Target, a DUF2505 domain-containing protein from Nigerium: MKLTARHHFKASPDRVLAMLTDPAFLAHACERLGAHSHEVTVDGEASGSPTTSTRAVVEAPSEVSRFIGKTLTVVQTVAWGPRTASGGRDGRLDIAVPGLPVTLTGAAALSGTDAETSIDYDGELTVNVPFVGRQIEEQAAPEITGVLNSQQAIGEEWLATH
Starting binder, a nanobody (VHH): QVQLVESGGGLVQAGGSLRLSCAASGSVDVDYEDGWYRQAPGKQRELVATITSGGDIDYADSVKGRFTISRDNAKNTVYLQMNSLKPEDTAVYYCRHLIVVGPYYLDYWGQGTQVTVSS

Folding the sequences together gives this model.
């Protein structure tokens, strides 16, 4: 299933990337989104080609807790390329739930001016389960999009106060 | 998409037996729970029995020792063997198939089959 999102920030591309690769911001975003715990790693400098990895433990819905336990782990990885000639960035997004046949893989394109930044996300949500994978994808897609859009709102607040 | 086909309901004398069947279209290799629920006129739908993909079985207290839930995985079919039937067992019986994939689930219900136990 194709997923797309577009985020806007009133800040330069370099400031937005610095935020998106800041461990303090990534931890803050996990907490704002209700994670029970999180582990954040950032490899490389924002001026180079940084990679972020966020491991968040979230509450499982009660309907499924007898099968998967009370929590599940979500791993999000973003690998950013170097600054492009236009001053933007290209990134690769991966979201997985360890041990489950659910993945999101996609591209992020960060572009803008000194005054504002856009990030275009274009990904593929795959639930590799015969007969029902598409139905699960349809159930999952609005939740994933909702989380991404909440991360934008959290980022806008962060940039306004930092 | 999964569809459920129920069979085996009908009219039976008290003390008799019936076997309900629920065949699911589409086989999946993930966690699931099959269940039988019933709803008598003017009452809320209640759990009768469940069986999970892991083989865990649970019964309502009112049917323990009289009803047996089982599953034939090759036929993707769940059964409810109902013995020593009482007039109180009169209800519409529904099968339920719950498919679990991580935090997501799909909840399928049959159309229901009438069970009538005469005294």
């Amino acid at each position: 299933m194709k997923l797309t999102a577009r985020h806007h920030f009133k800040a330069s591309p370099d400031r937005v990337l610095a935020m998106l690769t800041d461990p303090a911001f990534l931890a803050h975003a996990c907490e704002r989104l209700g994670a029970h715990s999180h582990e954040v790693t950032v490899d490389g400098e924002a001026s180079g080609s940084p990679t972020t990895s966020t491991r968040a433990v979230v509450e499982a819905p009660s309907e499924v807790s007898r099968f998967i336990g009370k929590t599940l782990t979500v791993v999000q990885t973003v690998a950013w390329g170097p600054r492009t000639a236009s001053g933007g960035r290209d990134g690769r997004l991966d979201i997985a739930v360890p041990g489950l046949p659910v993945t999101l893989t996609g591209a992020a394109a960060l572009s803008g001016t000194d005054a504002e930044t856009s990030i275009d996300y274009d990904g593929e949500l795959t639930v590799n389960v015969p007969f029902v994978g598409r139905q699960i994808e349809e159930q999952a897609a609005p939740e994933i999009t909702g989380v991404l859009n909440s991360q934008q709102a959290i980022g806008e607040e962060w940039l306004a106060t930092h | 998409q999964v569809q459920l086909v129920e069979s085996g309901g009908g009219l039976v004398q008290a003390g008799g037996s019936l076997r309900l069947s629920c065949a699911a279209s589409g086989s999946v290799d993930v966690d699931y729970e099959d269940g039988w629920y019933r709803q008598a006129p003017g009452k809320q739908r209640e759990l009768v029995a469940t069986i999970t993909s892991g083989g865990d079985i649970d019964y309502a207290d009112s049917v323990k020792g009289r009803f047996t839930i089982s599953r034939d995985n090759a036929k993707n079919t769940v059964y409810l063997q109902m013995n020593s039937l009482k007039p109180e067992d009169t209800a519409v019986y529904y099968c339920r198939h719950l498919i679990v994939v991580g935090p997501y689930y799909l909840d399928y219900w049959g159309q229901g089959t009438q069970v009538t136990v005469s005294s």

The nanobody was modelled against a largely greasy patch of the target. Helices supplied Arg66, Phe67, Ile68, Gln135, Ile136, Gln139, Ala140 and Glu143. Strands supplied Leu72, Val102 and Val127, and loops added Pro61, Glu63, Val64, Leu100, Val129, Pro130, Phe131 and Val132. Most of the binder's contacts came from CDR3, residues 99 to 108. CDR1 added Glu33, in a salt bridge with the target's Arg66, and Asp31, which lay against Phe67.

All structures and binding outcomes here are computed estimates, which only experiments could confirm. Each variant was compared with the incumbent, the best design up to that point.

## Trial 1: Asp31→Pro + Tyr32→Asn

Both swaps fell in CDR1. Asp31 rested on the target's Phe67, while its neighbor Tyr32 made only marginal contact with the same ring. The variant is a better predicted binder, and it became the incumbent. Pro31 still covered Phe67, and Asn32 stayed marginal. Elsewhere, the binder's Leu98 now reached Phe67 and Tyr108 reached Val132. Proline may suit an aromatic neighbor better than a charged side chain does, though the two swaps were not separated.

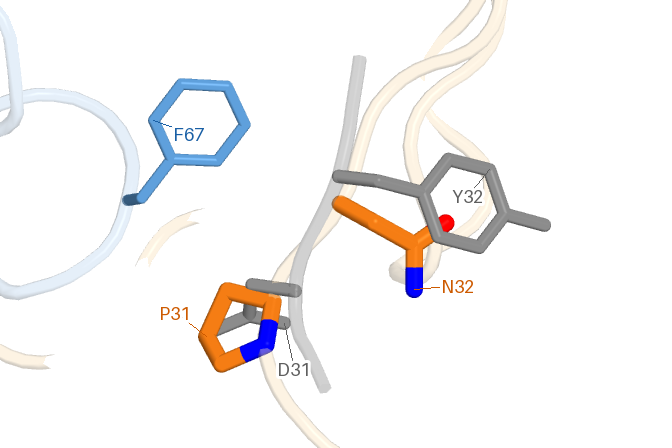
Asp31→Pro and Tyr32→Asn near the target's Phe67, with the old side chains in gray, the new ones in orange and the target's residues in blue. Here and below, any dashes link polar atoms that lie close in one sampled model; the description keeps to bonds found in a majority of the models.

## Trial 2: Asn32→Val + Tyr104→His

Asn32 in CDR1 grazed Phe67. Tyr104 in CDR3 did much more, packing against the target's Ile136, Gln139, Ala140 and Glu143 and hydrogen-bonding to Glu143. The variant is strongly disfavored by the calculation, so the incumbent stayed. The model gave no dependable pose, which leaves the new contacts unknown. One plausible reason is that histidine, smaller and more polar than tyrosine, filled this largely greasy spot less well.

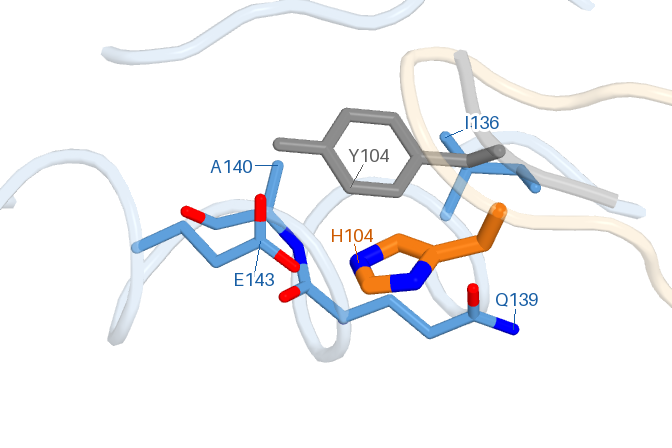
Tyr104→His laid onto the earlier design's pose, with the target's Ile136, Gln139, Ala140 and Glu143.

## Trial 3: Ile99→Phe + Val100→Thr

These CDR3 neighbors both touched greasy target residues: Ile99 met Val132, and Val100 met Val64 and Phe67. Together, the swaps are predicted to diminish binding greatly, and the incumbent was kept. No reliable placement emerged for either new side chain. Threonine's polarity may have been a poor match for Val64 and Phe67, but the added bulk of Phe99 could equally have mattered.

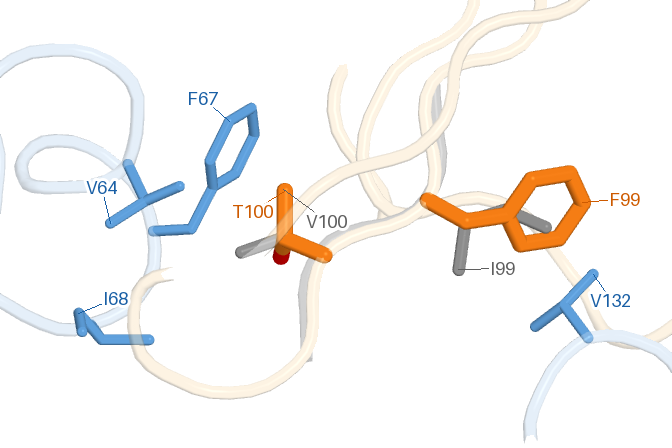
Ile99→Phe and Val100→Thr beside the target's Val64, Phe67, Ile68 and Val132.

## Trial 4: Asn32→Asp + Ile99→Leu

Asn32 still only brushed Phe67, and Ile99 still packed against Val132. The variant is expected to be a weaker binder, by a plain margin, and did not replace the incumbent. Yet Asp32 packed more firmly on Phe67 and Leu99 kept Val132. The one recorded loss was the packing of the binder's Gln1 on the target's Gln135. A negative charge beside an aromatic ring may have been costly, but the contacts alone do not settle it.

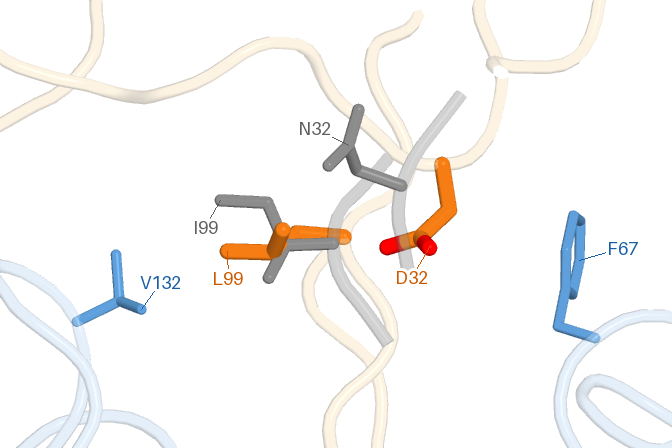
Asn32→Asp and Ile99→Leu beside the target's Phe67 and Val132.

## Trial 5: Leu98→Tyr + Ile99→Leu

Leu98, at the start of CDR3, packed on Phe67, and Ile99 packed on Val132. With both swaps in place, the modelled interaction gets plainly stronger, and this variant became the incumbent. Tyr98 kept Phe67 and its side chain gained a hydrogen bond to the backbone of the target's Glu63. Leu99 held Val132. Val28 gained packing on Val132 and Tyr108 on Gln135, while Val30 lost Val129. The likely benefit of tyrosine was that it paired an aromatic face with a polar group, though Leu99 came with it.

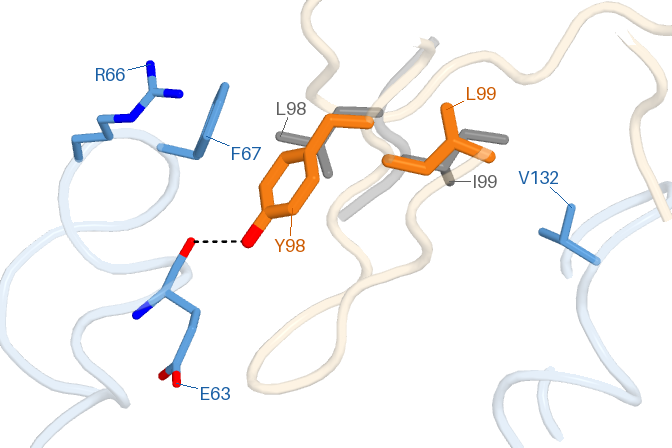
Leu98→Tyr and Ile99→Leu near the target's Glu63, Arg66, Phe67 and Val132.

## Trial 6: Pro31→Asn + Tyr104→Gln

Pro31 covered Phe67. Tyr104 packed on Ile136, Gln139 and Ala140 and hydrogen-bonded to Glu143. The variant is a far poorer predicted binder, leaving the incumbent unchanged. Its pose was too uncertain to read contacts from. Glutamine can still hydrogen-bond but has no aromatic ring, which may explain part of the drop; the share due to Asn31 is unknown.

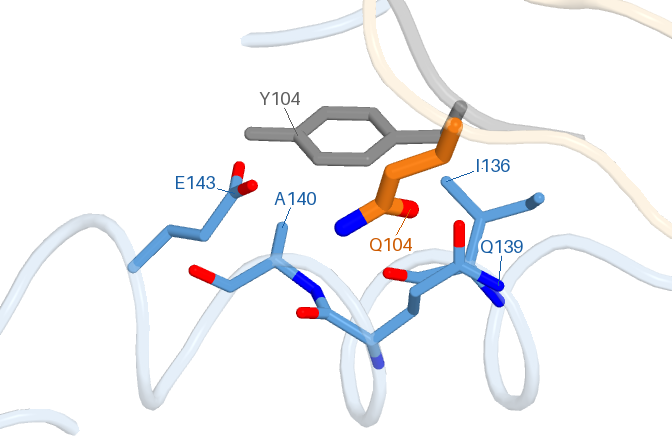
Tyr104→Gln laid onto the earlier design's pose, with the target's Ile136, Gln139, Ala140 and Glu143.

## Trial 7: Ser53→Asp + Tyr104→Trp

Ser53 in CDR2 had no steady contact with the target. Tyr104 held its place against Ile136, Gln139 and Ala140, with its hydrogen bond to Glu143. This pair of swaps is predicted to boost binding by a plain margin, and the variant became the incumbent. Trp104 kept all of those contacts and added Val102, as might be expected from a larger aromatic side chain. Asp53 still touched nothing steadily, so the contacts give it no clear role.

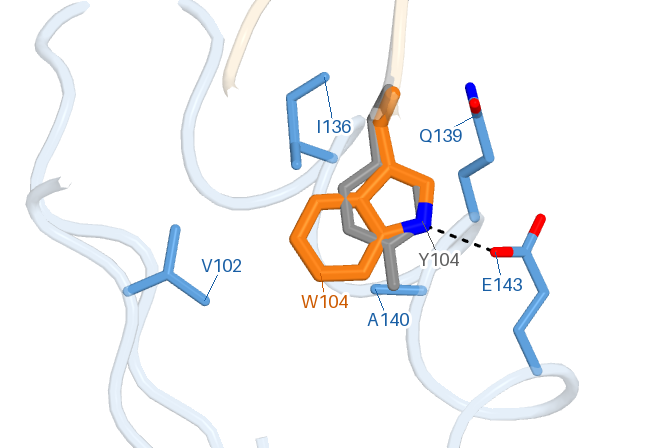
Tyr104→Trp among the target's Val102, Ile136, Gln139, Ala140 and Glu143.

## Trial 8: Gly102→Trp + Trp104→Met

Gly102, in the middle of CDR3, lightly touched the target's Val64, Ile68 and Leu100. Trp104 packed on Val102, Ile136, Gln139 and Ala140 and bonded to Glu143. The calculation puts this variant far below the incumbent, which was retained. No trustworthy pose was found. Methionine is greasy but can neither stack as an aromatic nor hydrogen-bond as tryptophan does, and a bulky Trp102 may have crowded the loop as well.

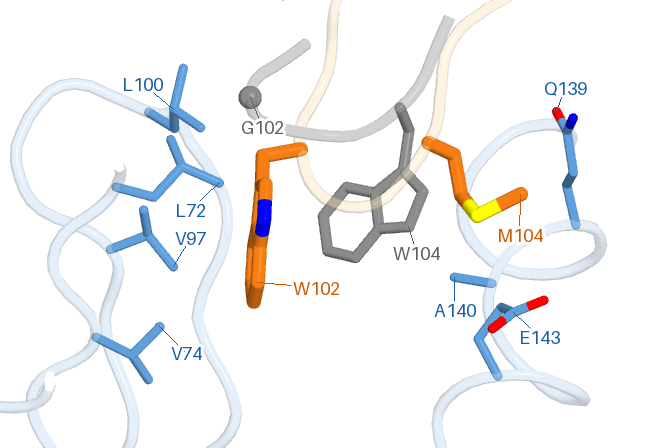
Gly102→Trp and Trp104→Met, with the target's Leu72, Val74, Val97, Leu100, Gln139, Ala140 and Glu143.

## Trial 9: Glu33→Gln + Pro103→Leu

Glu33 in CDR1 formed the salt bridge with Arg66 and also packed on Phe67. Pro103 in CDR3 packed on Pro61 and Leu72. The variant is expected to be a much weaker binder, and the incumbent stood. Gln33 kept Phe67 but had only a hydrogen bond to Arg66, while Leu103 held both of its partners. Tyr108 lost its packing on Gln135. Losing the charge pairing is a likely contributor, since a neutral side chain cannot replace it.

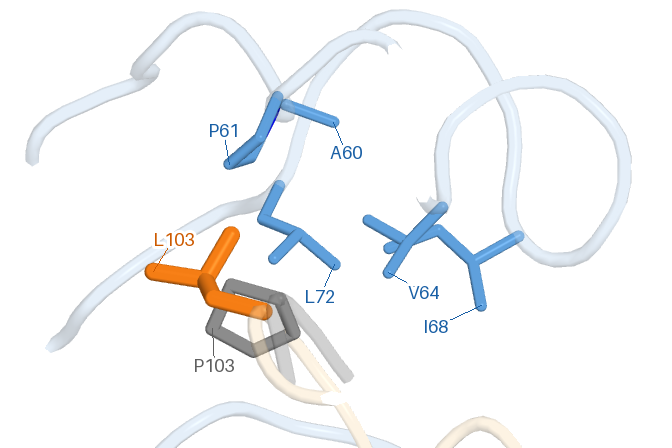
Pro103→Leu near the target's Ala60, Pro61, Val64, Ile68 and Leu72.

## Trial 10: Gly102→Ser + Leu106→Arg

Gly102 made its light contacts with Val64, Ile68 and Leu100. Leu106, further along CDR3, packed on Val132, Gln135 and Ile136. Binding is predicted to diminish severely, so the incumbent remained. The modelled pose was not dependable. A charged arginine was probably a poor replacement for leucine against Val132 and Ile136; the effect of the small Ser102 cannot be separated.

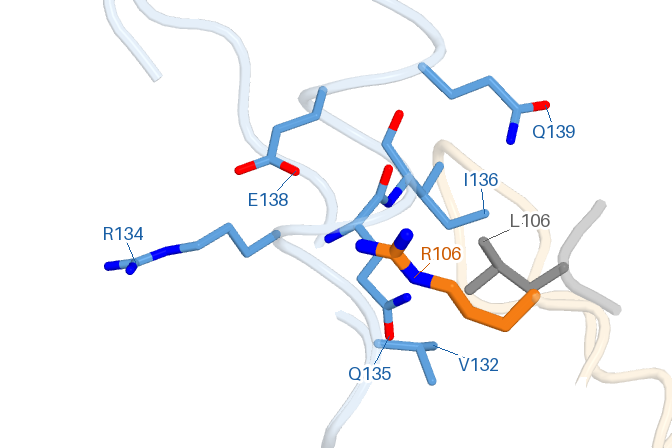
Leu106→Arg laid onto the earlier design's pose, with the target's Val132, Arg134, Gln135, Ile136, Glu138 and Gln139.

## Trial 11: Gly102→Phe + Tyr108→Leu

Besides Gly102 with its slight contacts, this variant altered Tyr108, near the end of CDR3, which packed on Val132 and Gln135 and hydrogen-bonded to Gln135. It is heavily disfavored by the calculation and was not carried forward. Neither new side chain could be placed with confidence. Leucine cannot make a side-chain hydrogen bond to Gln135, and phenylalanine brought bulk where there had been none; either could have contributed.

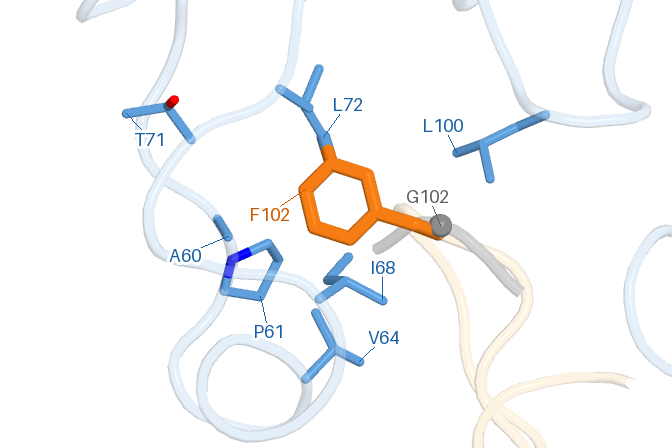
Gly102→Phe near the target's Ala60, Pro61, Val64, Ile68, Thr71, Leu72 and Leu100.

## Trial 12: Asn32→Asp + Gly102→Gln

Asn32 barely met Phe67, and Gly102 barely met Val64, Ile68 and Leu100. Despite those modest starting contacts, the modelled interaction gets far weaker, and the incumbent held. The interface could not be modelled reliably. A long polar side chain at 102 would suit greasy Ile68 and Leu100 poorly, though Asp32 may also have contributed.

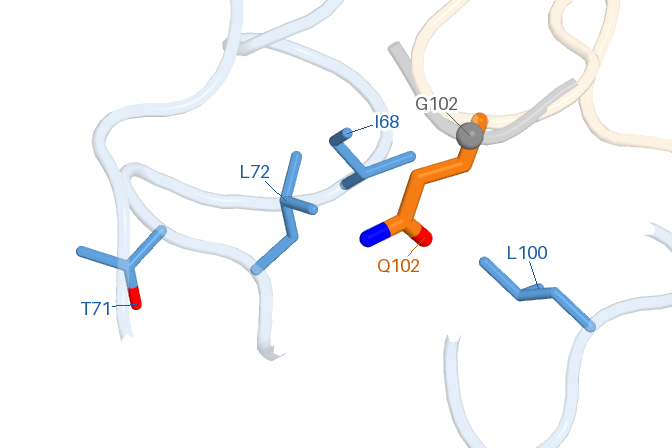
Gly102→Gln near the target's Ile68, Thr71, Leu72 and Leu100.

## Trial 13: Asn32→Tyr + Leu106→Phe

The first swap restored the starting residue at 32, where Asn32 only skimmed Phe67. The second replaced Leu106, which packed on Val132, Gln135 and Ile136. The variant is a poorer predicted binder, by a plain margin, so the incumbent was kept. Tyr32 was as marginal as Asn32, and Phe106 kept all three partners. However, Gln1 lost Gln135, and both Val28 and Leu99 lost Val132. The larger Phe106 may have displaced these neighbors.

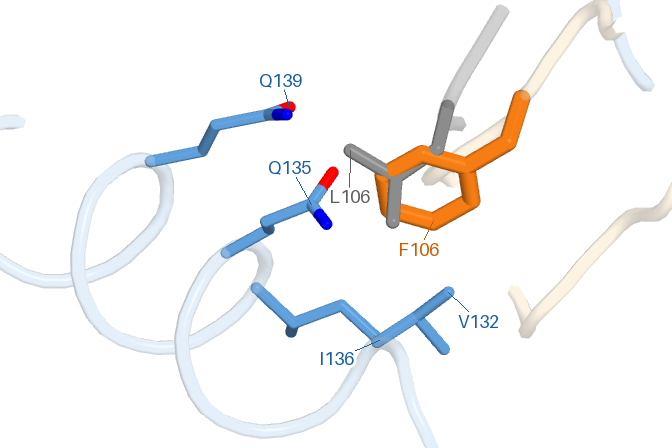
Leu106→Phe near the target's Val132, Gln135, Ile136 and Gln139.

## Trial 14: Tyr98→Ile + Gly102→Val

Tyr98 packed on Phe67 and hydrogen-bonded through its side chain to the backbone of Glu63. Gly102 touched Val64, Ile68 and Leu100 lightly. The variant is predicted to be a far weaker binder, and the incumbent was unchanged. Val102 packed on Ile68, Leu72 and Leu100, and Thr52 gained Phe67. Against that, Ile98 had no steady contact, Gln1 lost Gln135, and Tyr108 lost its packing on Val132 and Gln135. Extra greasy contact at 102 evidently did not offset the rest.

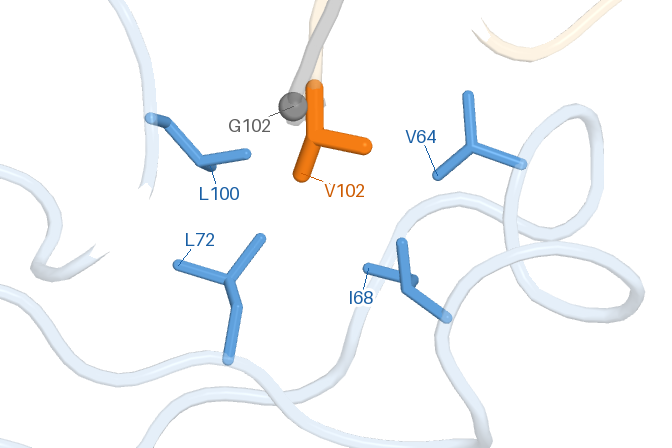
Gly102→Val beside the target's Val64, Ile68, Leu72 and Leu100.

## Trial 15: Tyr98→Ile + Trp104→Tyr

Tyr98 had its packing on Phe67 and its bond to Glu63's backbone. Trp104 covered Val102, Ile136, Gln139 and Ala140 and bonded to Glu143. The calculation rates this variant far worse, and it was set aside. Ile98 kept Phe67 but lost the hydrogen bond, which isoleucine's side chain cannot make. Tyr104 kept everything except Val102. Gln1 lost Gln135, Val28 lost Val132, and Tyr105 lost its backbone hydrogen bond to Gln139.

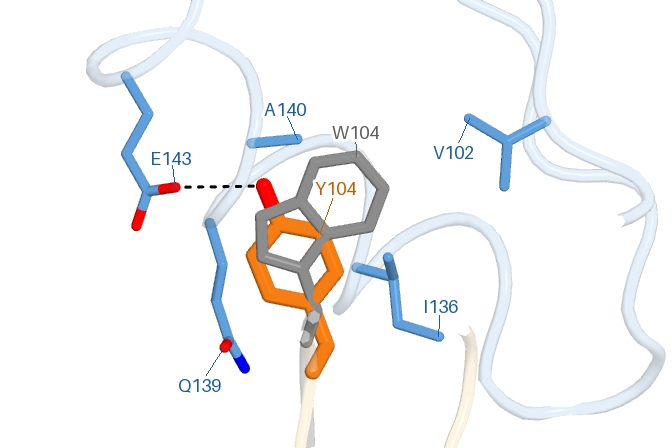
Trp104→Tyr among the target's Val102, Ile136, Gln139, Ala140 and Glu143.

## Trial 16: Val28→Phe + Pro103→Val

Val28 in CDR1 packed on Val132, and Pro103 in CDR3 packed on Pro61 and Leu72. Together, the swaps make a much poorer predicted binder, and the incumbent survived. Phe28 kept Val132 and added Phe131, while Val103 kept both of its partners. Gln1 lost Gln135 and Tyr108 lost Val132. These small losses do not fully explain so large a drop; losing proline's rigidity is one possibility.

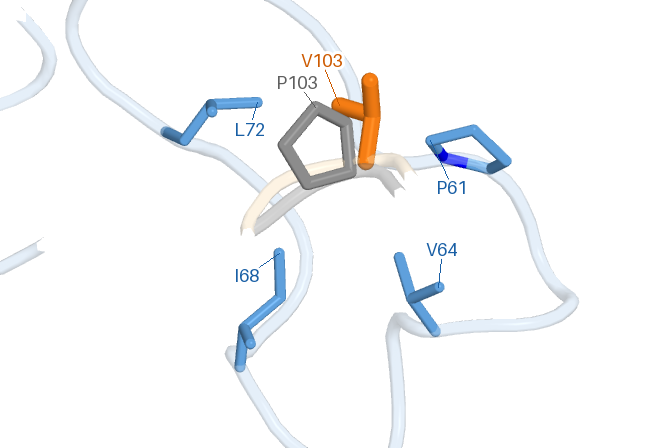
Pro103→Val near the target's Pro61, Val64, Ile68 and Leu72.

## The final design

The best design was the variant from trial 7, predicted to bind far better than the start, with a moderately confident interface. It carried Asp31→Pro + Tyr32→Asn + Ser53→Asp + Leu98→Tyr + Ile99→Leu + Tyr104→Trp.

Final binder: QVQLVESGGGLVQAGGSLRLSCAASGSVDVPNEDGWYRQAPGKQRELVATITDGGDIDYADSVKGRFTISRDNAKNTVYLQMNSLKPEDTAVYYCRHYLVVGPWYLDYWGQGTQVTVSS

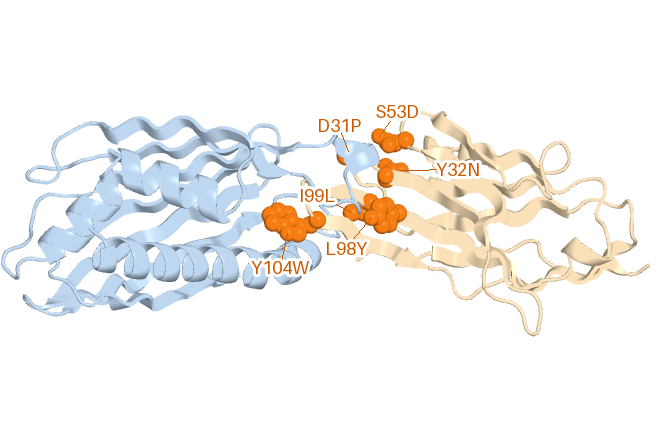
The whole final complex, with the target in pale blue, the binder in pale orange and the side chains that differ from the start as orange spheres.

## What this target wants from a binder

The predictions favored a broad aromatic residue at 104, set against Val102, Ile136, Gln139 and Ala140 and able to hydrogen-bond to Glu143. Tryptophan came out ahead of tyrosine, while histidine, glutamine and methionine all appeared in variants that fared far worse. At 98, tyrosine was favored for joining Phe67 to the backbone of Glu63; both variants with isoleucine there dropped sharply.

Phe67 also seemed to prefer proline at 31 and an uncharged residue at 32. Glu33 was best left as an acid facing Arg66. Greasy side chains suited 99, 100 and 106, where leucine, valine and leucine served in the final design, and Tyr108 was worth keeping for Gln135.

Two CDR3 positions looked intolerant. Every replacement of Gly102, whether small, greasy, polar or bulky, came with a large predicted loss, and so did both replacements of Pro103, even though their contacts held. What to avoid, then, is filling position 102, placing charge against the greasy patch, and trading away aromatics at 98 and 104. Because every variant carried two swaps, these are patterns rather than proofs, and single swaps would be the way to test them.